User: How can an antibody engage a surface where greasy side chains lie among arginines, a lysine and a run of acidic residues? The target is a DUF3253 domain-containing protein from Alphaproteobacteria.

Target: MSETIEDLVFRLASERGLGKTICPTEAAKAAAEQRGEEDWHGRLSDVRAAAVRLARRGKLAVYRKGKPVDPNNFKGIYRIGLPAPDAADETEPEAEAVITDAERSDGGDD

Starting antibody Fv: VH: QVQLQESGPGLVKPSQTLSLTCSFSGFSFSTIGTGIGWIRQPSGKGLEWLAHIKSIDEKDYNPSLKSRLTISKDTSKNQVSLKITSVTAADTAVYFCARIAKTFLRLDSWGQGTLVTVSS VL: DIQMTQSTSSLSASVGDRVTITCRASQSIQKSVNWYQQKPGKAVKLLIYWASILQSGVPSRFSGSGSGTDYTLTISSLQQEDFATYFCQQVQSVPWTFGQGTKLEIK

Folding the sequences together gives this model.
Amino acid sequence: MSETIEDLVFRLASERGLGKTICPTEAAKAAAEQRGEEDWHGRLSDVRAAAVRLARRGKLAVYRKGKPVDPNNFKGIYRIGLPAPDAADETEPEAEAVITDAERSDGGDD
Amino acid sequence: QVQLQESGPGLVKPSQTLSLTCSFSGFSFSTIGTGIGWIRQPSGKGLEWLAHIKSIDEKDYNPSLKSRLTISKDTSKNQVSLKITSVTAADTAVYFCARIAKTFLRLDSWGQGTLVTVSS
Amino acid sequence: DIQMTQSTSSLSASVGDRVTITCRASQSIQKSVNWYQQKPGKAVKLLIYWASILQSGVPSRFSGSGSGTDYTLTISSLQQEDFATYFCQQVQSVPWTFGQGTKLEIK
């Protein structure tokens, strides 16, 4: 296995393209498949850590309800994608409050 | 409004330590993803990335010079410093600092550069 | 380490020409490439990031494209102020590396 989970997450999000996102489940499944693992659930925490590292470096962003969030302070359902090109460079994304599944945050791609 | 300015010694003797300072204004260094990088350009040559420091104190160094480089920040003074130890004539270059924007790892604002000559 | 090659070091053109400058990475960099303009006595200017996104304030005659290992910067109708040296830069992984530059000169 030569591809790290961080490299995998970056590749999947990049292939999805600007203005679109991936879910953590599809990245965890890809990570497990590359490693010959039948159970992908154990990879969800690795994917989250990779997404946070990539967002802190400005390579990707973590999204909730179609908006970027503070990668150091978020909870609940999230998606991963390339940063928005027209985001203000000098302002931080605002951290989101904890939300429930009923808010359908996964349905809002940029 | 974003401004960066390099300051350095101009002339340094071989074997000494080169110290550079990047003074910046017009942005918050506390913004996640932002940073300051150092790039140099020998006369008539290309650009070489040296090091960068991010707002969260993440540092990266060019491995070809890693043992000789130290980058640090002083947020109270809006300054980032780079030191290069044991300089030789090969370290003669124009030295730039540049802001790393919060997204896409782009150097979206550069200083004008400061020439450093290593000569005996 | 990822090397960036700009095979053309110098290129002559006239005002109004369409100019294309190329950059090749030693491995796939997934569009993690930026383009910069350098003129003597002026600060280096970012033109394009993520292979194709135009930096704010940069004229629309500049565009970028490419994927994998092959990337291009295009100036659709060259202006007098565009005579400069152009660098590509990969930001896929540290060390970040630049191409050696392409100097665009007046014919």

Reply: It has to cover nonpolar surface while leaving charged groups either water or a partner. Every structure here is predicted, and every verdict on binding is computed from the modelled interface, not measured. HC and LC mark the antibody's heavy and light chains, each numbered sequentially.

User: What does I to D at position 56 of HC do?

Reply: It is predicted to be neutral. In CDR-H2, HC I56 only grazes target R56, whereas aspartate forms a salt bridge with it and the pose shifts. The attraction may only just repay the cost of pulling water off two charges. The start remains the current lead.

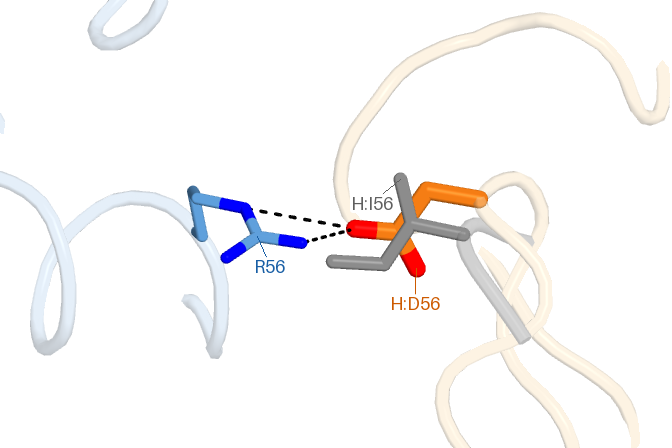
HC I to D at position 56 beside target R56, with the old side chain gray, the new one orange and the target's residues blue. Here and below, any dashes link polar atoms that lie close in one sampled model; the description keeps to bonds found in a majority of the models.

User: And F to L at position 104 of HC?

Reply: That mutant is a far poorer predicted binder. HC F104, in CDR-H3, rests against target L18 and P83 and makes a backbone-to-backbone hydrogen bond with target G58. Leucine yields no reliable pose. Since it is also hydrophobic, the ring's size and flat shape probably matter.

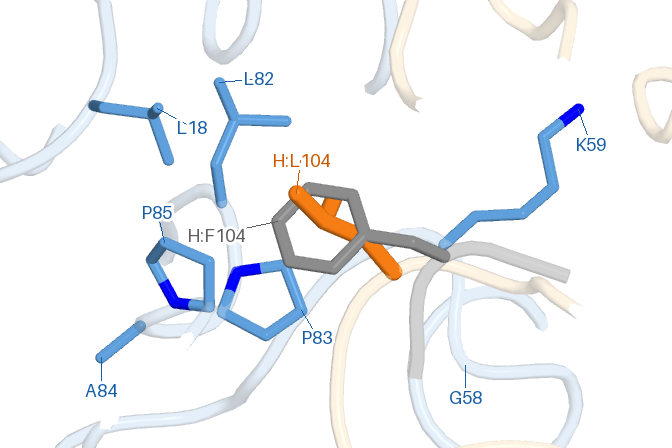
HC F to L at position 104, with target L18, G58, K59 and L82 through P85.

User: What about I to N at position 56 of HC?

Reply: It is predicted to bind worse. The pose moves, and asparagine skims target R56 much as isoleucine does. It may give up hydrophobic character without offering a charge in return, though the contacts do not settle this.

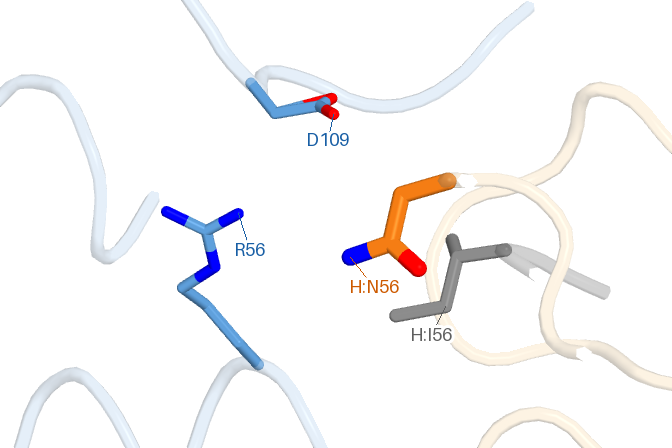
HC I to N at position 56, with target R56 and D109.

User: And I to E at position 56 of HC?

Reply: This mutation is predicted to be deleterious. Isoleucine lightly touches target R56, but the mutant has no trustworthy pose to compare. Glutamate has aspartate's charge and one more methylene, so charge alone seems not to decide matters here.

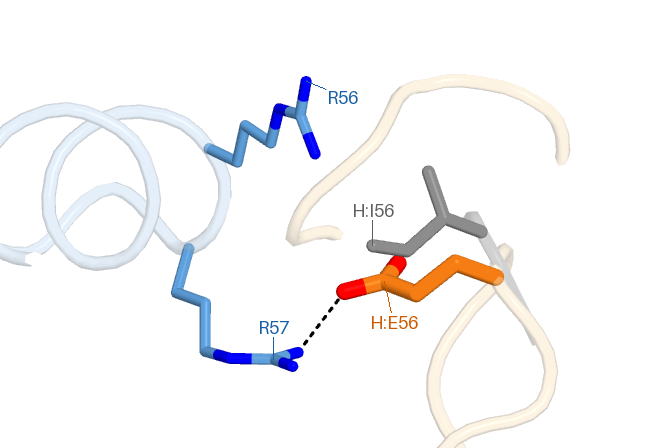
HC I to E at position 56, with target R56 and R57.

User: What happens with Q to L at position 30 of LC?

Reply: The mutant is a better predicted binder and becomes the current lead. This CDR-L1 position lies against F10 and R11 on a target helix both before and after, although the pose shifts. Leucine plausibly suits the aromatic ring and the arginine's hydrocarbon stem better than a polar amide does.

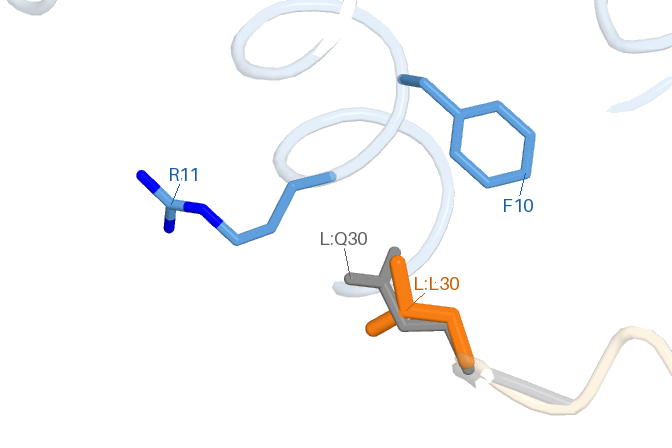
LC Q to L at position 30, with target F10 and R11 and the old binder laid onto the new pose.

User: With LC L30 in place, how does I to D at position 56 of HC fare?

Reply: It is predicted to bind about as well as the current lead, and is not kept. Isoleucine now has no stable target contact, while aspartate pairs with target R56 in a shifted pose. Again, that salt bridge brings no evident gain.

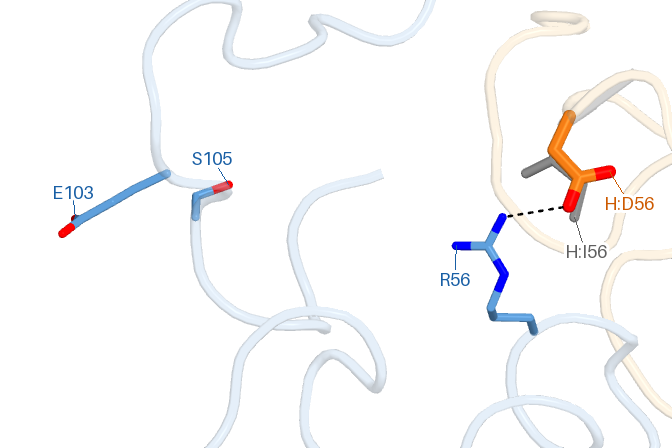
HC I to D at position 56, with target R56, E103 and S105.

User: What about S to Y at position 55 of HC?

Reply: The predicted effect is neutral, so serine stays. The pose changes, but neither residue at this CDR-H2 position holds a contact with the target. A larger ring presumably adds little when it has nothing to lean on.

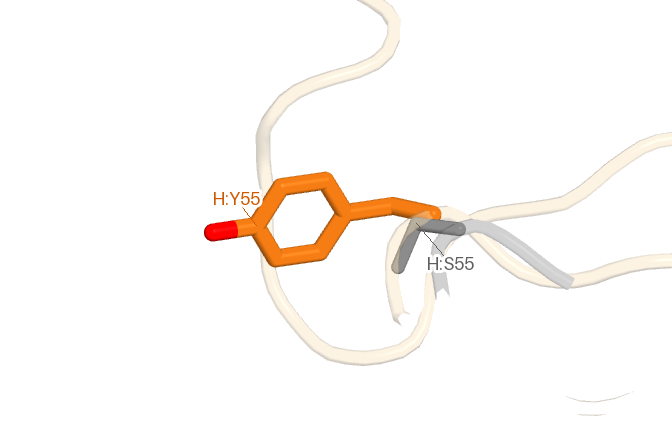
HC S to Y at position 55, with no target residue close enough to be drawn.

User: And F to L at position 29 of HC?

Reply: Predicted binding is essentially unchanged, and the current lead stands. Despite a shift in pose, neither side chain at this CDR-H1 position consistently reaches the target. That may be why the swap is tolerated here, unlike at HC 104.

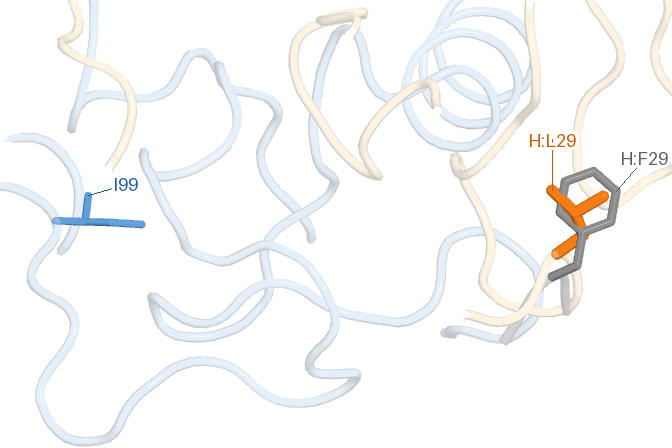
HC F to L at position 29, with target I99.

User: What does T to I at position 31 of HC do?

Reply: It is predicted to be neutral and is left behind. In CDR-H1, threonine brushes target D89, while isoleucine brushes target E90, T91 and E92. As the pose shifts, HC K102 settles against target A88 and HC R106 forms a salt bridge with target D89. However, HC D108 also nears that same negative charge, so repulsion may offset the gains.

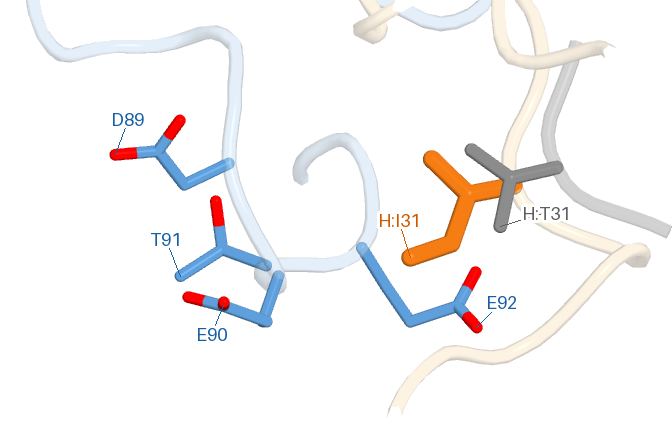
HC T to I at position 31, with target D89, E90, T91 and E92.

User: How about T to G at position 103 of HC?

Reply: This mutant is predicted to bind much worse. HC T103, in CDR-H3, sits against target P83, and with glycine no dependable pose emerges. Removing the side chain probably costs that packing, and may also loosen the backbone that presents HC F104.

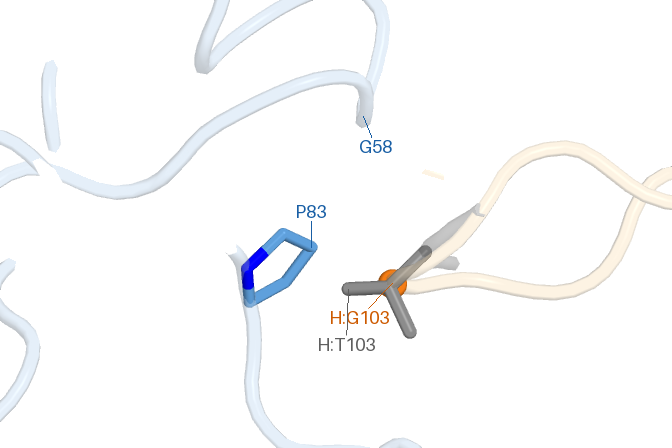
HC T to G at position 103, with target G58 and P83.

User: And K to F at position 54 of HC?

Reply: It is a far better predicted binder and becomes the current lead, retaining LC L30. The CDR-H2 lysine hardly meets target R57, whereas phenylalanine packs against it. A likely reason is that a positive charge near arginine gives way to an aromatic face, which arginine favors.

The pose also shifts. HC I32 gains contact with target P71, HC D60 forms a salt bridge with target R57, and HC E58 trades its packing against target R57 for a salt bridge with target R56. These changes may contribute too.

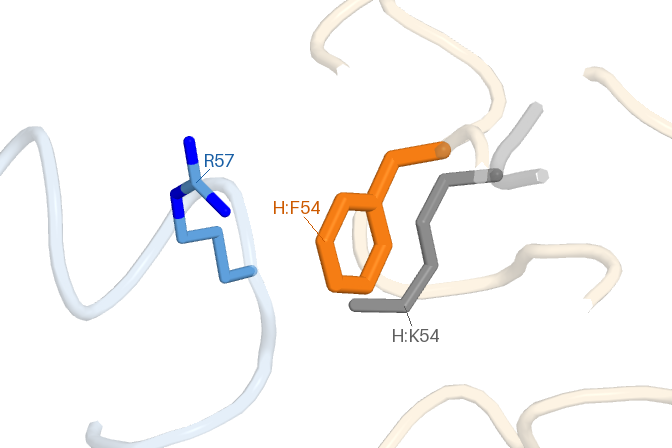
HC K to F at position 54, with target R57.

User: What about S to M at position 52 of LC?

Reply: The mutation is predicted to be neutral and is not carried forward. Serine, in CDR-L2, makes no lasting target contact, and methionine only just reaches target L18. So glancing a touch probably buries little surface.

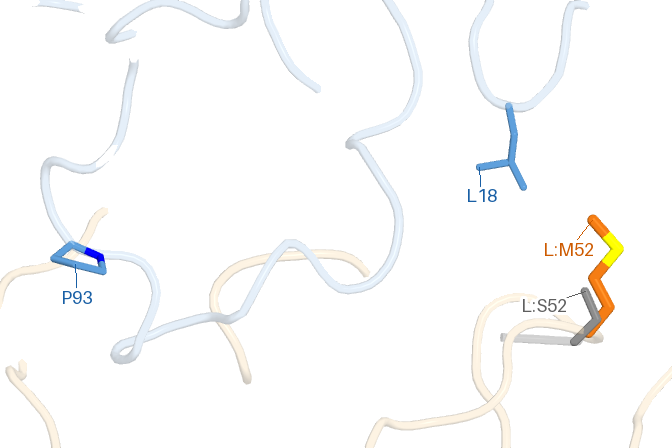
LC S to M at position 52, with target L18 and P93.

User: With HC F54 present, what does I to D at position 56 of HC do?

Reply: Here it is predicted to be beneficial, and it joins the current lead. Isoleucine lies against target R56, while aspartate forms a salt bridge with target R57. HC E58 and D60 lose their salt bridges, HC E58 returns to packing against target R57, and LC Y49 gains a hydrogen bond to target D86.

In both neutral cases, this aspartate pairs with target R56 instead. HC F54 may set up a geometry that makes the charge useful, so a mutation's value can depend on its neighbors.

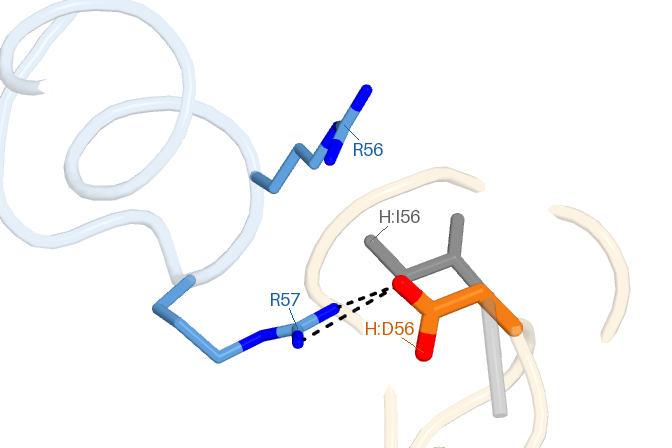
HC I to D at position 56, with target R56 and R57.

User: And I to T at position 32 of HC?

Reply: The mutant is a comparable predicted binder, so isoleucine stays. HC I32, in CDR-H1, contacts target R56 and P71, and threonine keeps only the first. HC K102 also loses its packing against target A88, and LC Y49 its hydrogen bond to target D86. Those contacts appear dispensable here.

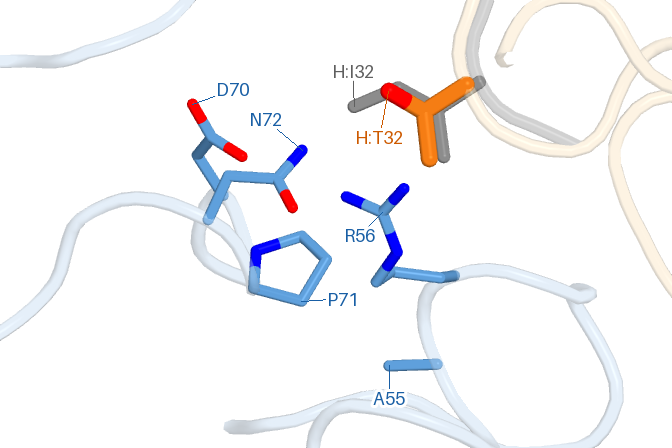
HC I to T at position 32, with target A55, R56, D70, P71 and N72.

User: What happens with K to Q at position 102 of HC?

Reply: It is predicted to bind about equally well, and the current lead stands. The CDR-H3 lysine hydrogen-bonds to the backbone of target A88 and T91 and lies along target A88 and D89. Glutamine merely grazes target R57 and G58. The contacts do not explain why this loss costs so little.

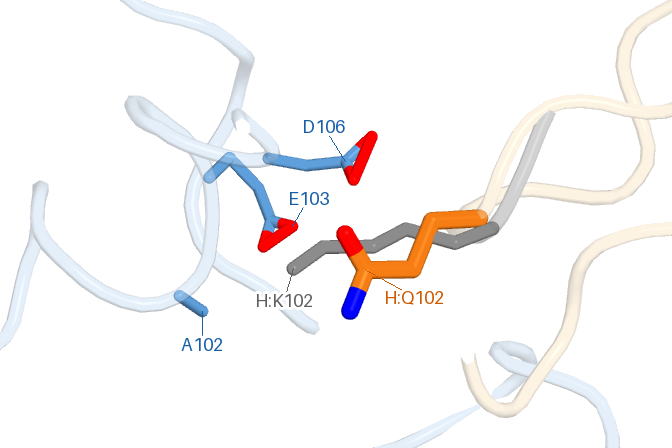
HC K to Q at position 102, with target A102, E103 and D106 and the old binder laid onto the new pose.

User: And S to K at position 56 of LC?

Reply: This is predicted to be neutral and is not kept. The CDR-L2 serine lightly touches target D86, but lysine finds no steady partner despite its complementary charge. Also lost are the contacts of HC K102 with target A88, LC Y49 with target D86, and LC Q92 with target F10. A charge near its opposite does not guarantee a salt bridge.

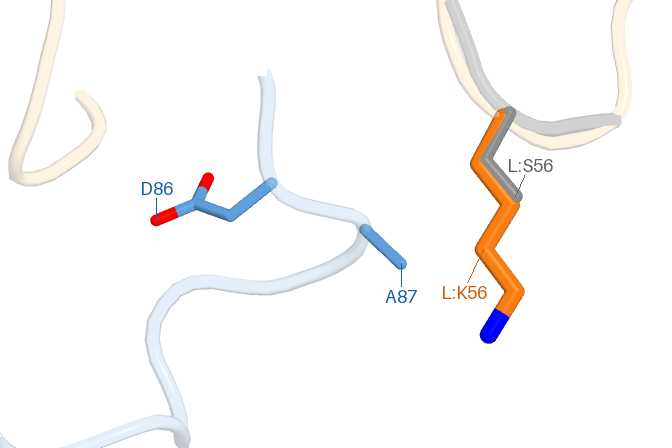
LC S to K at position 56, with target D86 and A87.

User: Which design comes out best overall?

Reply: It combines Q to L at position 30 of LC with K to F at position 54 and I to D at position 56 of HC. It is a far better predicted binder than the start, with a confidently modelled interface.

Final design: VH: QVQLQESGPGLVKPSQTLSLTCSFSGFSFSTIGTGIGWIRQPSGKGLEWLAHIFSDDEKDYNPSLKSRLTISKDTSKNQVSLKITSVTAADTAVYFCARIAKTFLRLDSWGQGTLVTVSS VL: DIQMTQSTSSLSASVGDRVTITCRASQSILKSVNWYQQKPGKAVKLLIYWASILQSGVPSRFSGSGSGTDYTLTISSLQQEDFATYFCQQVQSVPWTFGQGTKLEIK

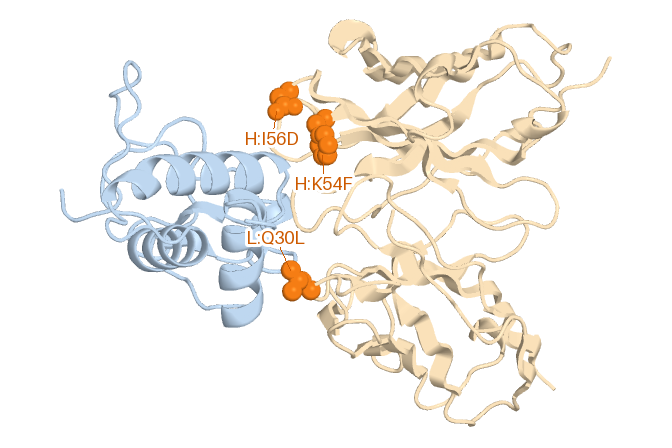
The whole final complex, with the target pale blue, the binder pale orange and the side chains that differ from the start as orange spheres.

User: What does this target want from a binder?

Reply: The predictions favor a CDR-H3 with threonine at HC 103 against target P83 and phenylalanine at HC 104 against target L18 and P83. LC W50 and I53 extend this nonpolar cover, HC L105 meets target K59, and HC R106 pairs with target D86 and D89, though no mutant tests these.

They also favor hydrophobic leucine at LC 30 against target F10 and R11, and an aromatic ring at HC 54 against target R57. With that ring present, a short acidic side chain at HC 56 is preferred, pairing with the same arginine.

They argue against leucine at HC 104, glycine at HC 103, lysine at HC 54 and, at least in the starting background, asparagine or glutamate at HC 56. Extra bulk or charge at the fringe of the interface brings little predicted benefit.